# A helical minibinder against a bacterial 4Fe-4S ferredoxin-type domain-containing protein

Target sequence: MGYHEWKSCIDACLQCAAVCNHCAASCTQEDDVNMMANCIALDMQCAAVCYTAAQLMSMGSDKAKAMCVICAELCEACGNECGKHDMKHCQECSQLCLACAQECRKMAA

Starting binder sequence: MTKNIKKIFKKLNGNPESVVEEQIRLFKAVKKVGLDDDMAKRIKQSWILNIEEFLKRILSEEEVEEYIEYLEKEFEKVIKE

Predicted starting complex, target first:
């Protein structure tokens, strides 16, 4: 109960958190950092919630489904924002965040 | 919020109250999931370490310390509510 049952969602959250941190750090190296501000803010929030969700799911917490509701909403917002930008790190982040949002919605259902 | 902290937040995205308010609102939503105080404090520390590591890339050491001190106090209020 928990870890093995939820492994697909756990893996998606860990991948999403990692790429969001990578994307936030990469955004600070863009010529127009101000244009990236919304992406950076969502990346940081998304990474934090995804790590939290993965932790709760891995421990079999009865709070995991409620956390995945928050995670799904944030991953969708982050994926949509990052998808507006042509940089490779933004596109990678968008794809993994939207996939993670789908896993989290399935988990929360 | 002091003028110095508002200046730091403005560097981050042009609307510093909105950034801080979003982080606090998100932490409130996470706490409402039903986490006990010990788990909430562990999550707070994890989030703050991540935010601090990022801020060091764009802010001075003093600005990072002021931002993190402010945010930690606000998160602790949420835990105690």
């Amino acid at each position: 109960m928990g870890y093995h049952e939820w492994k697909s969602c756990i893996d998606a959250c860990l991948q999403c958190a990692a790429v969001c941190n990578h994307c936030a750090a990469s955004c600070t190296q863009e010529d127009d950092v101000n244009m990236m501000a919304n992406c950076i803010a969502l990346d940081m929030q998304c990474a934090a919630v995804c790590y939290t969700a993965a932790q709760l799911m891995s421990m079999g917490s009865d709070k995991a489904k409620a956390m995945c509701v928050i995670c799904a909403e944030l991953c969708e917002a982050c994926g949509n924002e990052c998808g507006k930008h042509d940089m490779k790190h933004c596109q990678e982040c968008s794809q993994l965040c939207l996939a993670c949002a789908q896993e989290c919605r399935k988990m929360a259902a | 919020m002091t003028k110095n902290i508002k200046k730091i937040f403005k560097k981050l995205n042009g609307n510093p109250e909105s950034v801080v308010e979003e982080q606090i609102r998100l932490f409130k939503a996470v706490k409402k999931v039903g986490l006990d105080d010990d788990m909430a404090k562990r999550i707070k520390q994890s989030w703050i370490l991540n935010i601090e590591e990022f801020l060091k890339r764009i802010l001075s050491e003093e600005e990072v310390e002021e931002y993190i001190e402010y945010l930690e106090k606000e998160f602790e209020k949420v835990i105690k509510e």

The site is a helical surface of the target, with nonpolar residues such as M44, V49, L56 and M67 among polar ones such as N21, T28 and Q45. The binder meets it with helix 2, helix 3 and the loop between them. All structures and binding effects here are predictions and may be mistaken.

Every replacement is in the binder. Each variant is built on and compared with the template, the best design so far.

## The faces of helices 2 and 3

Following V30→L and F54→L, the target is predicted to be bound far more weakly than by the template. In the template, V30 on helix 2 touches target M67, and F54 on helix 3 spans target A24, T28, I40 and M44. The variant has no reliable pose. Both replacements remain hydrophobic, which suggests that shape matters at one or both positions.

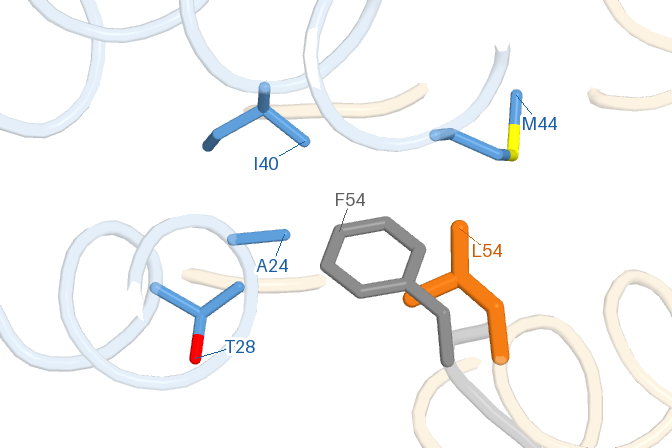
F54→L beside target A24, T28, I40 and M44, with the old side chain gray, the new one orange and target residues blue. Throughout, dashed lines are the polar contacts of just the one model drawn; a bond that most other predictions lack is treated as absent in the text.

With K3→D, F54→Q and R57→V, the modelled grip is looser than before. Binder position 3, on helix 1, stays clear of the target. Q54 hydrogen-bonds to target N21 but keeps only M44 of the ring's partners, and V57 on helix 3 gives up target A25 to graze T28 and Q29. Binder N50 loses its bond to target N21, and binder V33 its contact with M67. The new polar bond seems poor compensation.

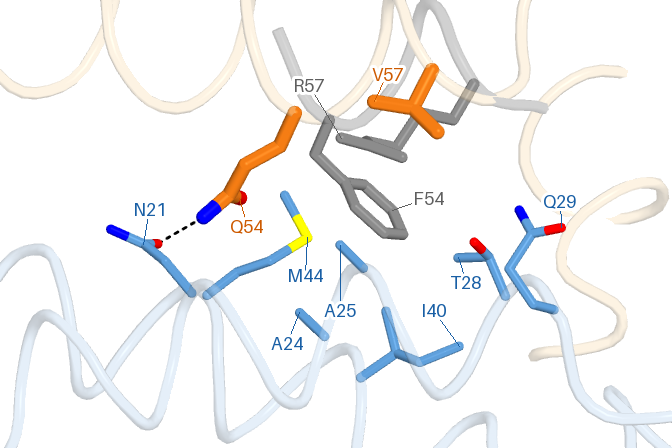
F54→Q and R57→V with target N21, A25, T28, Q29 and M44.

W47→Q with R57→H is predicted to impair binding severely. W47, on helix 3, lies against target A48 and V49 and hydrogen-bonds to T52 and the A48 backbone. Glutamine can form hydrogen bonds but lacks the broad ring, while histidine is shorter than the arginine that reaches target A25. No dependable complex emerges.

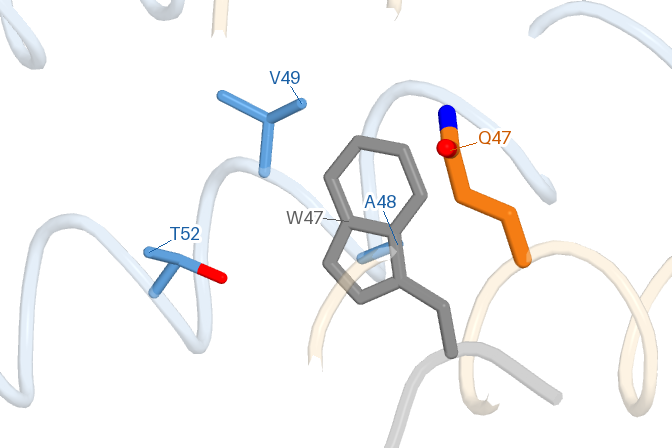
W47→Q with target A48, V49 and T52.

The combined L26→Q, N50→E and R57→Y change is predicted to hurt binding greatly. L26 on helix 2 rests on target Q45, V49 and L74, a largely nonpolar setting that may disfavor an amide. On helix 3, the partner of target N21 becomes charged and that of target A25 aromatic. The binder's placement is too uncertain to separate these effects.

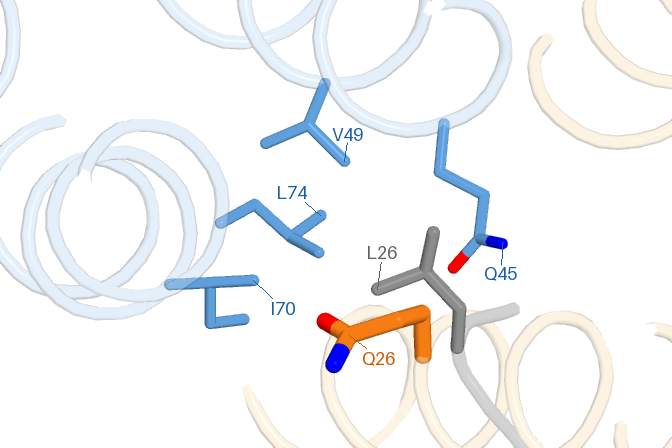
L26→Q with target Q45, V49, I70 and L74.

After L35→W and W47→V, binding is expected to be far weaker than the template's. The binder's loop residue L35 sits against target L56 and K63, where tryptophan may be too bulky. Valine at 47 cannot supply the indole's surface or its hydrogen bonding. The variant finds no convincing position.

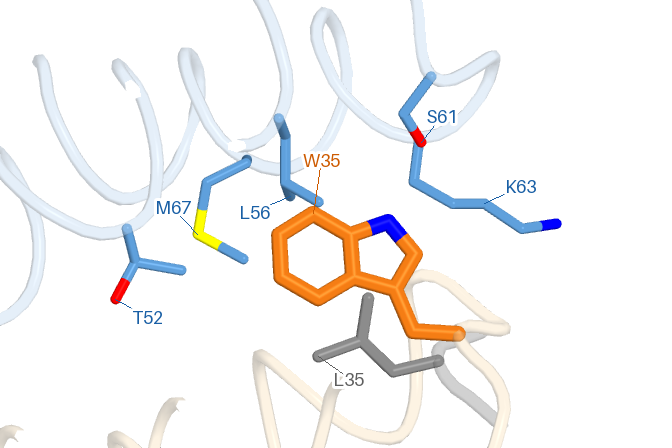
L35→W, laid onto the template's pose, with target L56, K63 and M67.

The A29→G, V33→F and R57→H variant has a much looser predicted grip. On binder helix 2, A29 grazes target I70, and V33 fits against target K63, A66 and M67. Glycine may weaken the helix, phenylalanine may crowd that patch, and histidine again shortens position 57. Without a trustworthy pose these remain possibilities.

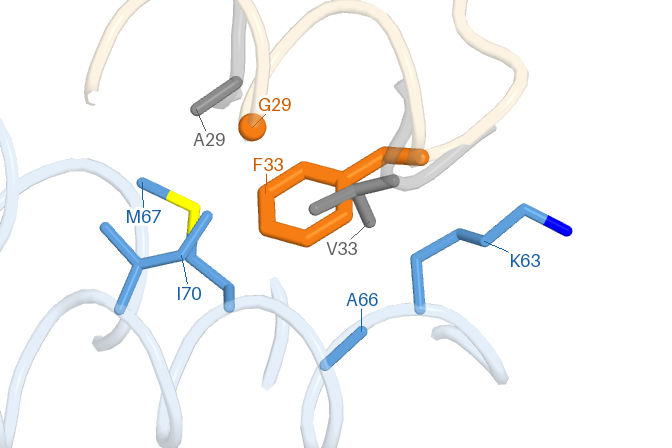
V33→F and A29→G with target K63, A66, M67 and I70.

## The start of helix 2

S18→R with V19→L is predicted to improve binding greatly. Neither original side chain makes steady contact with the target. Now R18 hydrogen-bonds to target N38 and lies along N38 and A41, while L19 meets target I40 and A41. Binder E22 also gains a hydrogen bond to target Q45. The longer side chains appear to extend the interface while preserving its center. Both are carried forward in the new template.

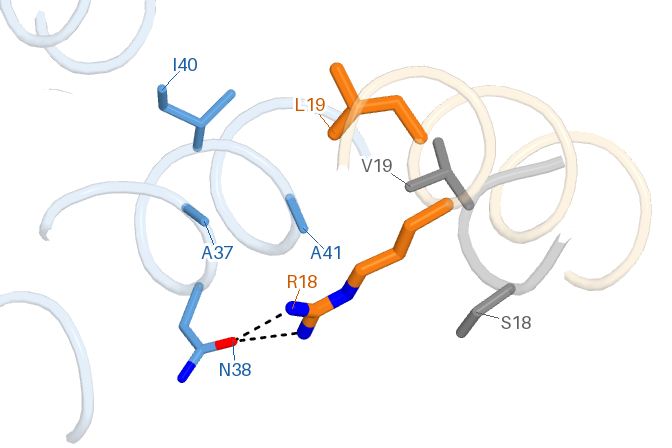
S18→R and V19→L with target A37, N38, I40 and A41, the old binder laid onto the new pose.

The L19→E, V30→E and I51→V change is computed to hurt binding badly. It puts carboxylates where the template meets nonpolar target residues: I40 and A41 for position 19, M67 for position 30. It also trims the helix 3 side chain that touches target M44. No stable placement is found, plausibly because burying charge is costly.

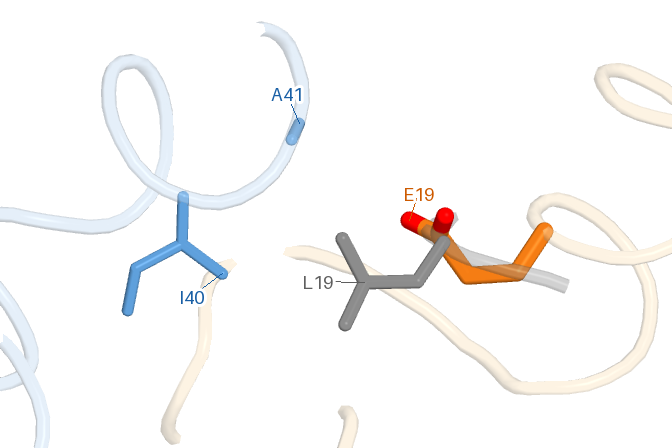
L19→E, laid onto the template's pose, with target I40 and A41.

## The central loop and its flanking helices

Following L26→N, G34→N and L35→H, the target is predicted to be held far less well. Both leucines give way to more polar residues, one facing target V49 and L74, the other L56 and K63. Binder G34 only brushes K63, but its flexibility may help the loop turn. The resulting pose is unreliable.

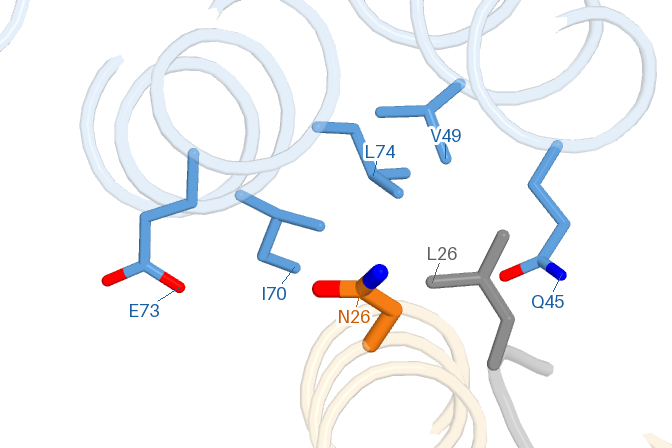
L26→N with target Q45, V49, I70, E73 and L74.

With L35→A and F54→Y, the expected grip is far looser than before. Alanine offers little to target L56 and K63, and tyrosine adds a hydroxyl to the ring beside target I40 and M44. Either could explain why the complex cannot be modelled with confidence.

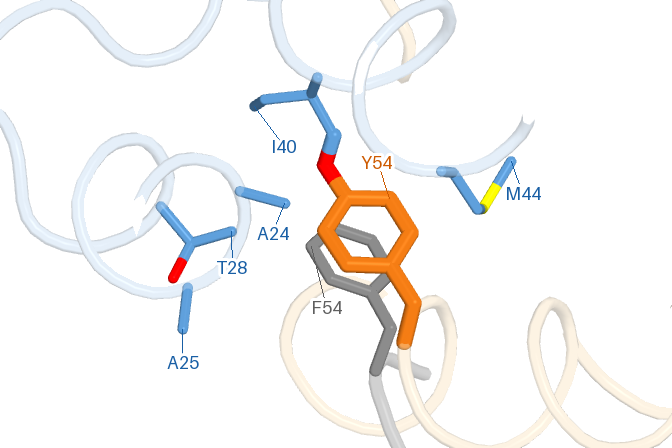
F54→Y with target A24, A25, T28, I40 and M44.

V33→G with I43→P is expected to impair binding severely. Glycine removes the side chain that meets target K63, A66 and M67. Proline replaces the contact with target T52 and deprives helix 3 of a backbone hydrogen-bond donor. No credible pose results, and the binder's own fold may be suffering.

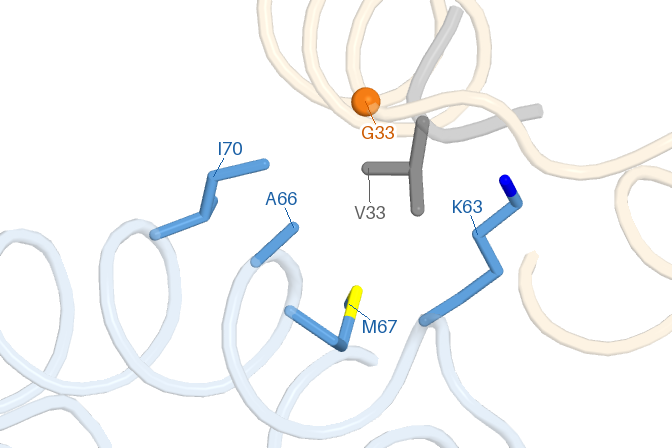
V33→G with target K63, A66, M67 and I70.

The M39→E, A40→L and F54→Q change, all on helix 3, is predicted to hurt binding greatly. E39 loses methionine's contacts with target L56 and M59, and binder position 40 stays out of contact. Q54 bonds to the backbone of target N21 and A25 and touches A24, A25 and M44, but not T28 or I40. Binder R57 gains packing on target T28, whereas R18 loses its packing and L19 leaves target I40. Again, new hydrogen bonds do not seem to offset lost nonpolar contact.

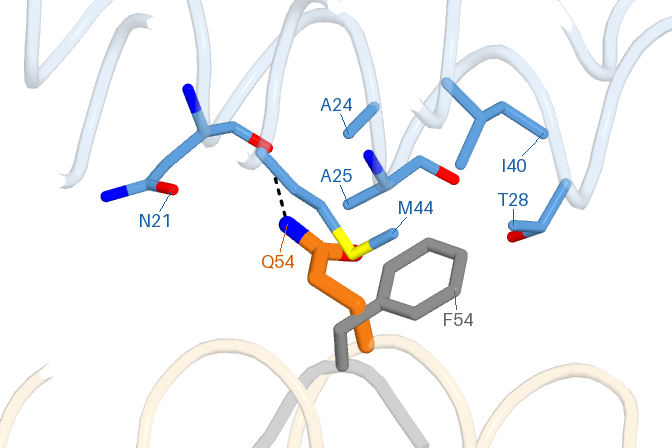
F54→Q with target N21, A24, A25, T28, I40 and M44.

## The two ends of helix 2

After L12→I, N13→K and L35→T, the target is predicted to be bound far more weakly. L12 on helix 1 grazes target N34, and N13 in the following loop rests against it. At the central loop, threonine offers target L56 and K63 a shorter, more polar partner than leucine. The pose is too doubtful to show which loss dominates.

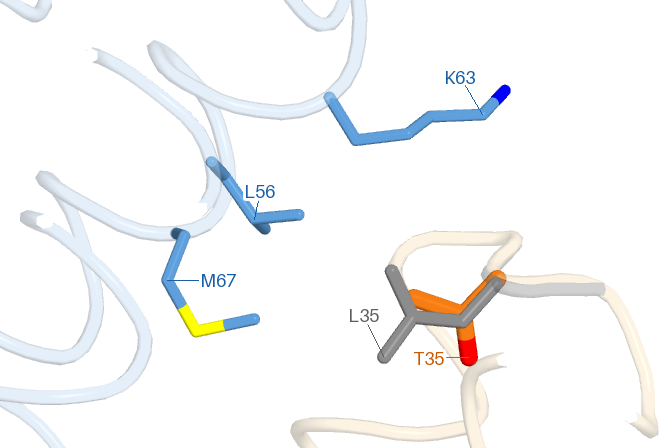
L35→T with target L56, K63 and M67.

The N13→Q, N15→I and L35→E variant's computed grip is much looser. Q13 leaves target N34, while I15, at the start of helix 2, keeps asparagine's contact with target A37. E35 loses target L56 and only skims K63, despite their opposite charges. Binder L19 gains target M44, and R57 loses a hydrogen bond that the template makes to target T28. The contacts implicate positions 13 and 35 more than 15.

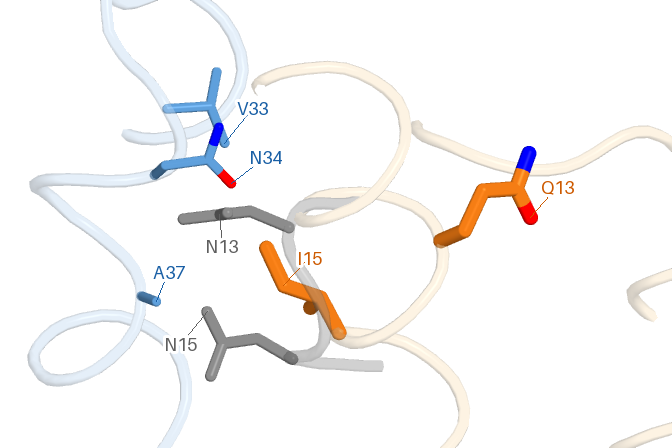
N15→I and N13→Q with target V33, N34 and A37.

N13→L, L26→F and W47→Q together are predicted to impair binding greatly. Leucine removes an amide beside target N34, phenylalanine may overfill the space by target Q45, V49 and L74, and glutamine withdraws the ring from A48 and V49. Binder positions 26 and 47 share target V49, so the disturbances could compound. The binding geometry is unresolved.

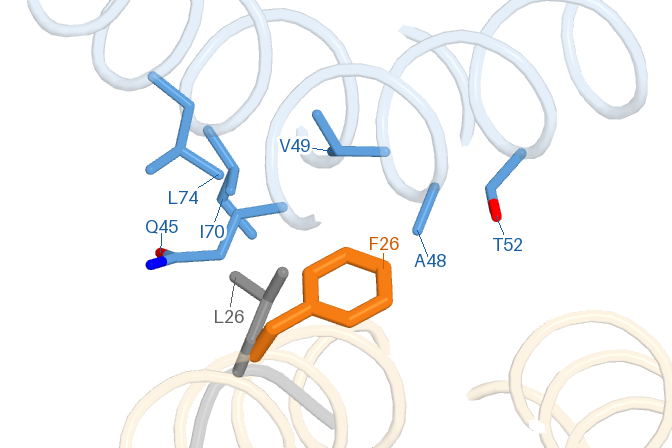
L26→F with target Q45, A48, V49, T52, I70 and L74.

## Polar positions and the rim

The E22→T, Q23→N and G34→K change is expected to hurt binding badly. On helix 2, T22 loses the hydrogen bond to target Q45, and N23 loses the one to the M44 backbone. Both seem too short for their partners. K34 gains a backbone hydrogen bond to target K63, but binder R18 leaves target A41 and L19 leaves I40.

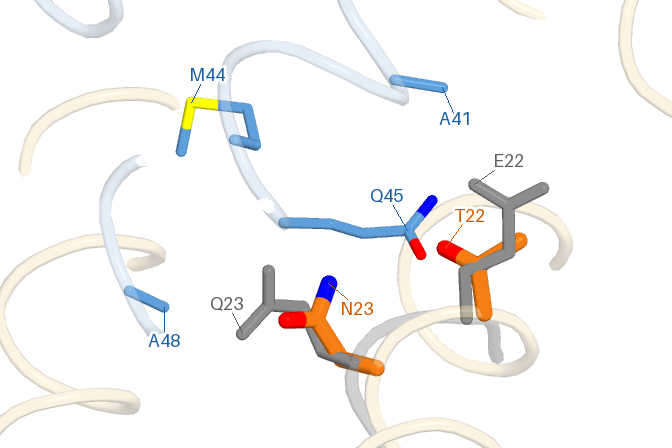
E22→T and Q23→N with target A41, M44, Q45 and A48.

Following Q23→R and R57→L, predicted binding is far weaker than the template's. R23 merely grazes target M44, without the backbone bond, so length alone appears insufficient there. L57 still touches target A25 but cannot hydrogen-bond to T28. Binder R18 loses its packing, and L19 its contact with target I40.

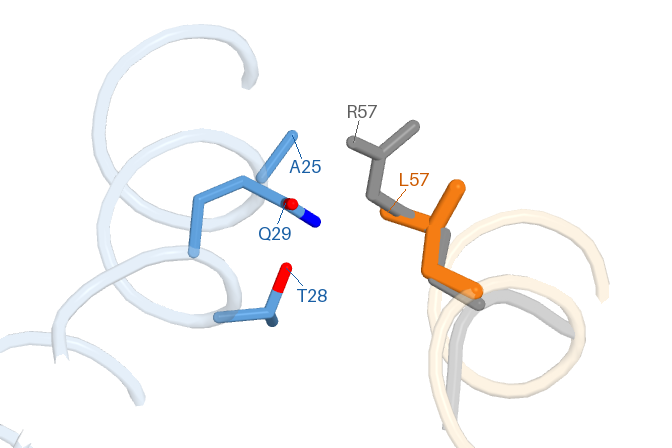
R57→L with target A25, T28 and Q29.

With N13→P, R18→M and L35→I, the modelled grip is far looser. P13 touches target V33 and N34, and the backbone of binder G14 bonds to N34. However, M18 keeps none of arginine's contacts with target N38 and A41, and I35 retains K63 but loses L56. Binder L19 leaves target I40, and Q23 and R57 lose their hydrogen bonds. The local gain seems outweighed by these scattered losses.

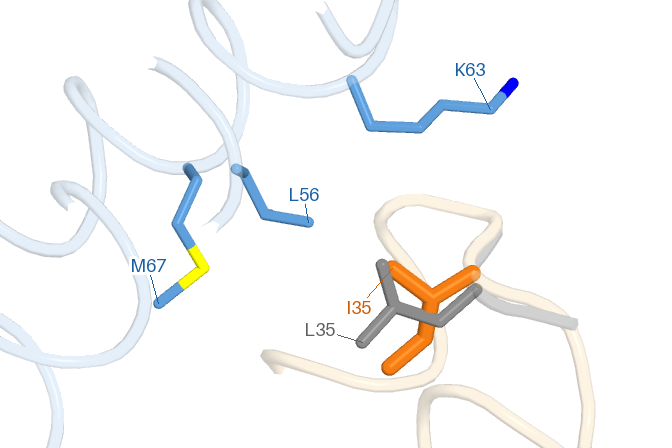
L35→I with target L56, K63 and M67.

I8→R, N15→I and I48→V together are predicted to improve binding. R8 on helix 1 comes just within reach of target T28, and V48 on helix 3 remains out of contact. I15 adds target V33 to its contact with A37, pairing nonpolar side chains. Binder L12 also meets target V33, and the backbone of binder K11 bonds to target N34. R18 leaves target A41, and L19 trades target I40 and A41 for M44. I15 is a plausible contributor, but it is never tested alone and also appears in an earlier variant with much weaker predicted binding. All three replacements are kept.

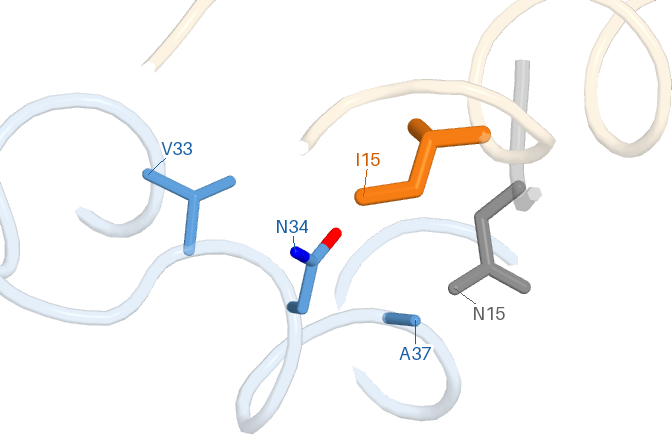
N15→I with target V33, N34 and A37.

## The assembled interface

The best design carries I8→R, N15→I, S18→R, V19→L and I48→V. Its interface is modelled with confidence, and it is predicted to bind far better than the starting design.

Final binder sequence: MTKNIKKRFKKLNGIPERLVEEQIRLFKAVKKVGLDDDMAKRIKQSWVLNIEEFLKRILSEEEVEEYIEYLEKEFEKVIKE

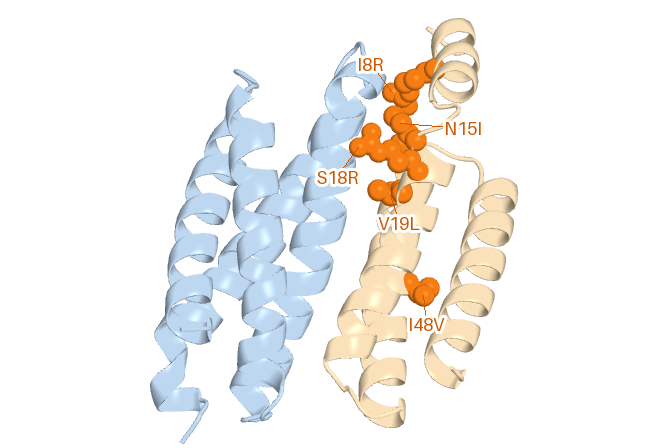
The final complex, with the target pale blue, the binder pale orange and side chains that differ from the start as orange spheres.

## What the target asks of a binder

Since replacements always come in groups, single-position preferences are inferences. The predictions favor a closely fitted hydrophobic center. Binder W47 covers target A48 and V49 and bonds to T52, while F54 spans target A24, T28, I40 and M44. Aliphatic binder residues surround them: L26 against target V49 and L74, V30 and V33 against M67, L35 against L56 and K63, I43 against T52 and I51 against M44. Binder M39 adds contact with target L56.

The favored polar residues have the reach and chemistry to hydrogen-bond: binder R18 to target N38, E22 to Q45, Q23 to the M44 backbone, N50 to N21 and R57 to T28. The predicted gains come with extending the rim, where binder I15 meets target V33 and A37 and binder L19 meets M44.

The predictions argue against charged or polar residues on the nonpolar patches, glycine or proline within the contact helices, and shortened hydrogen-bonding side chains. They also discourage reshaping binder L26, V30, V33, L35, W47 or F54, even with another hydrophobic residue.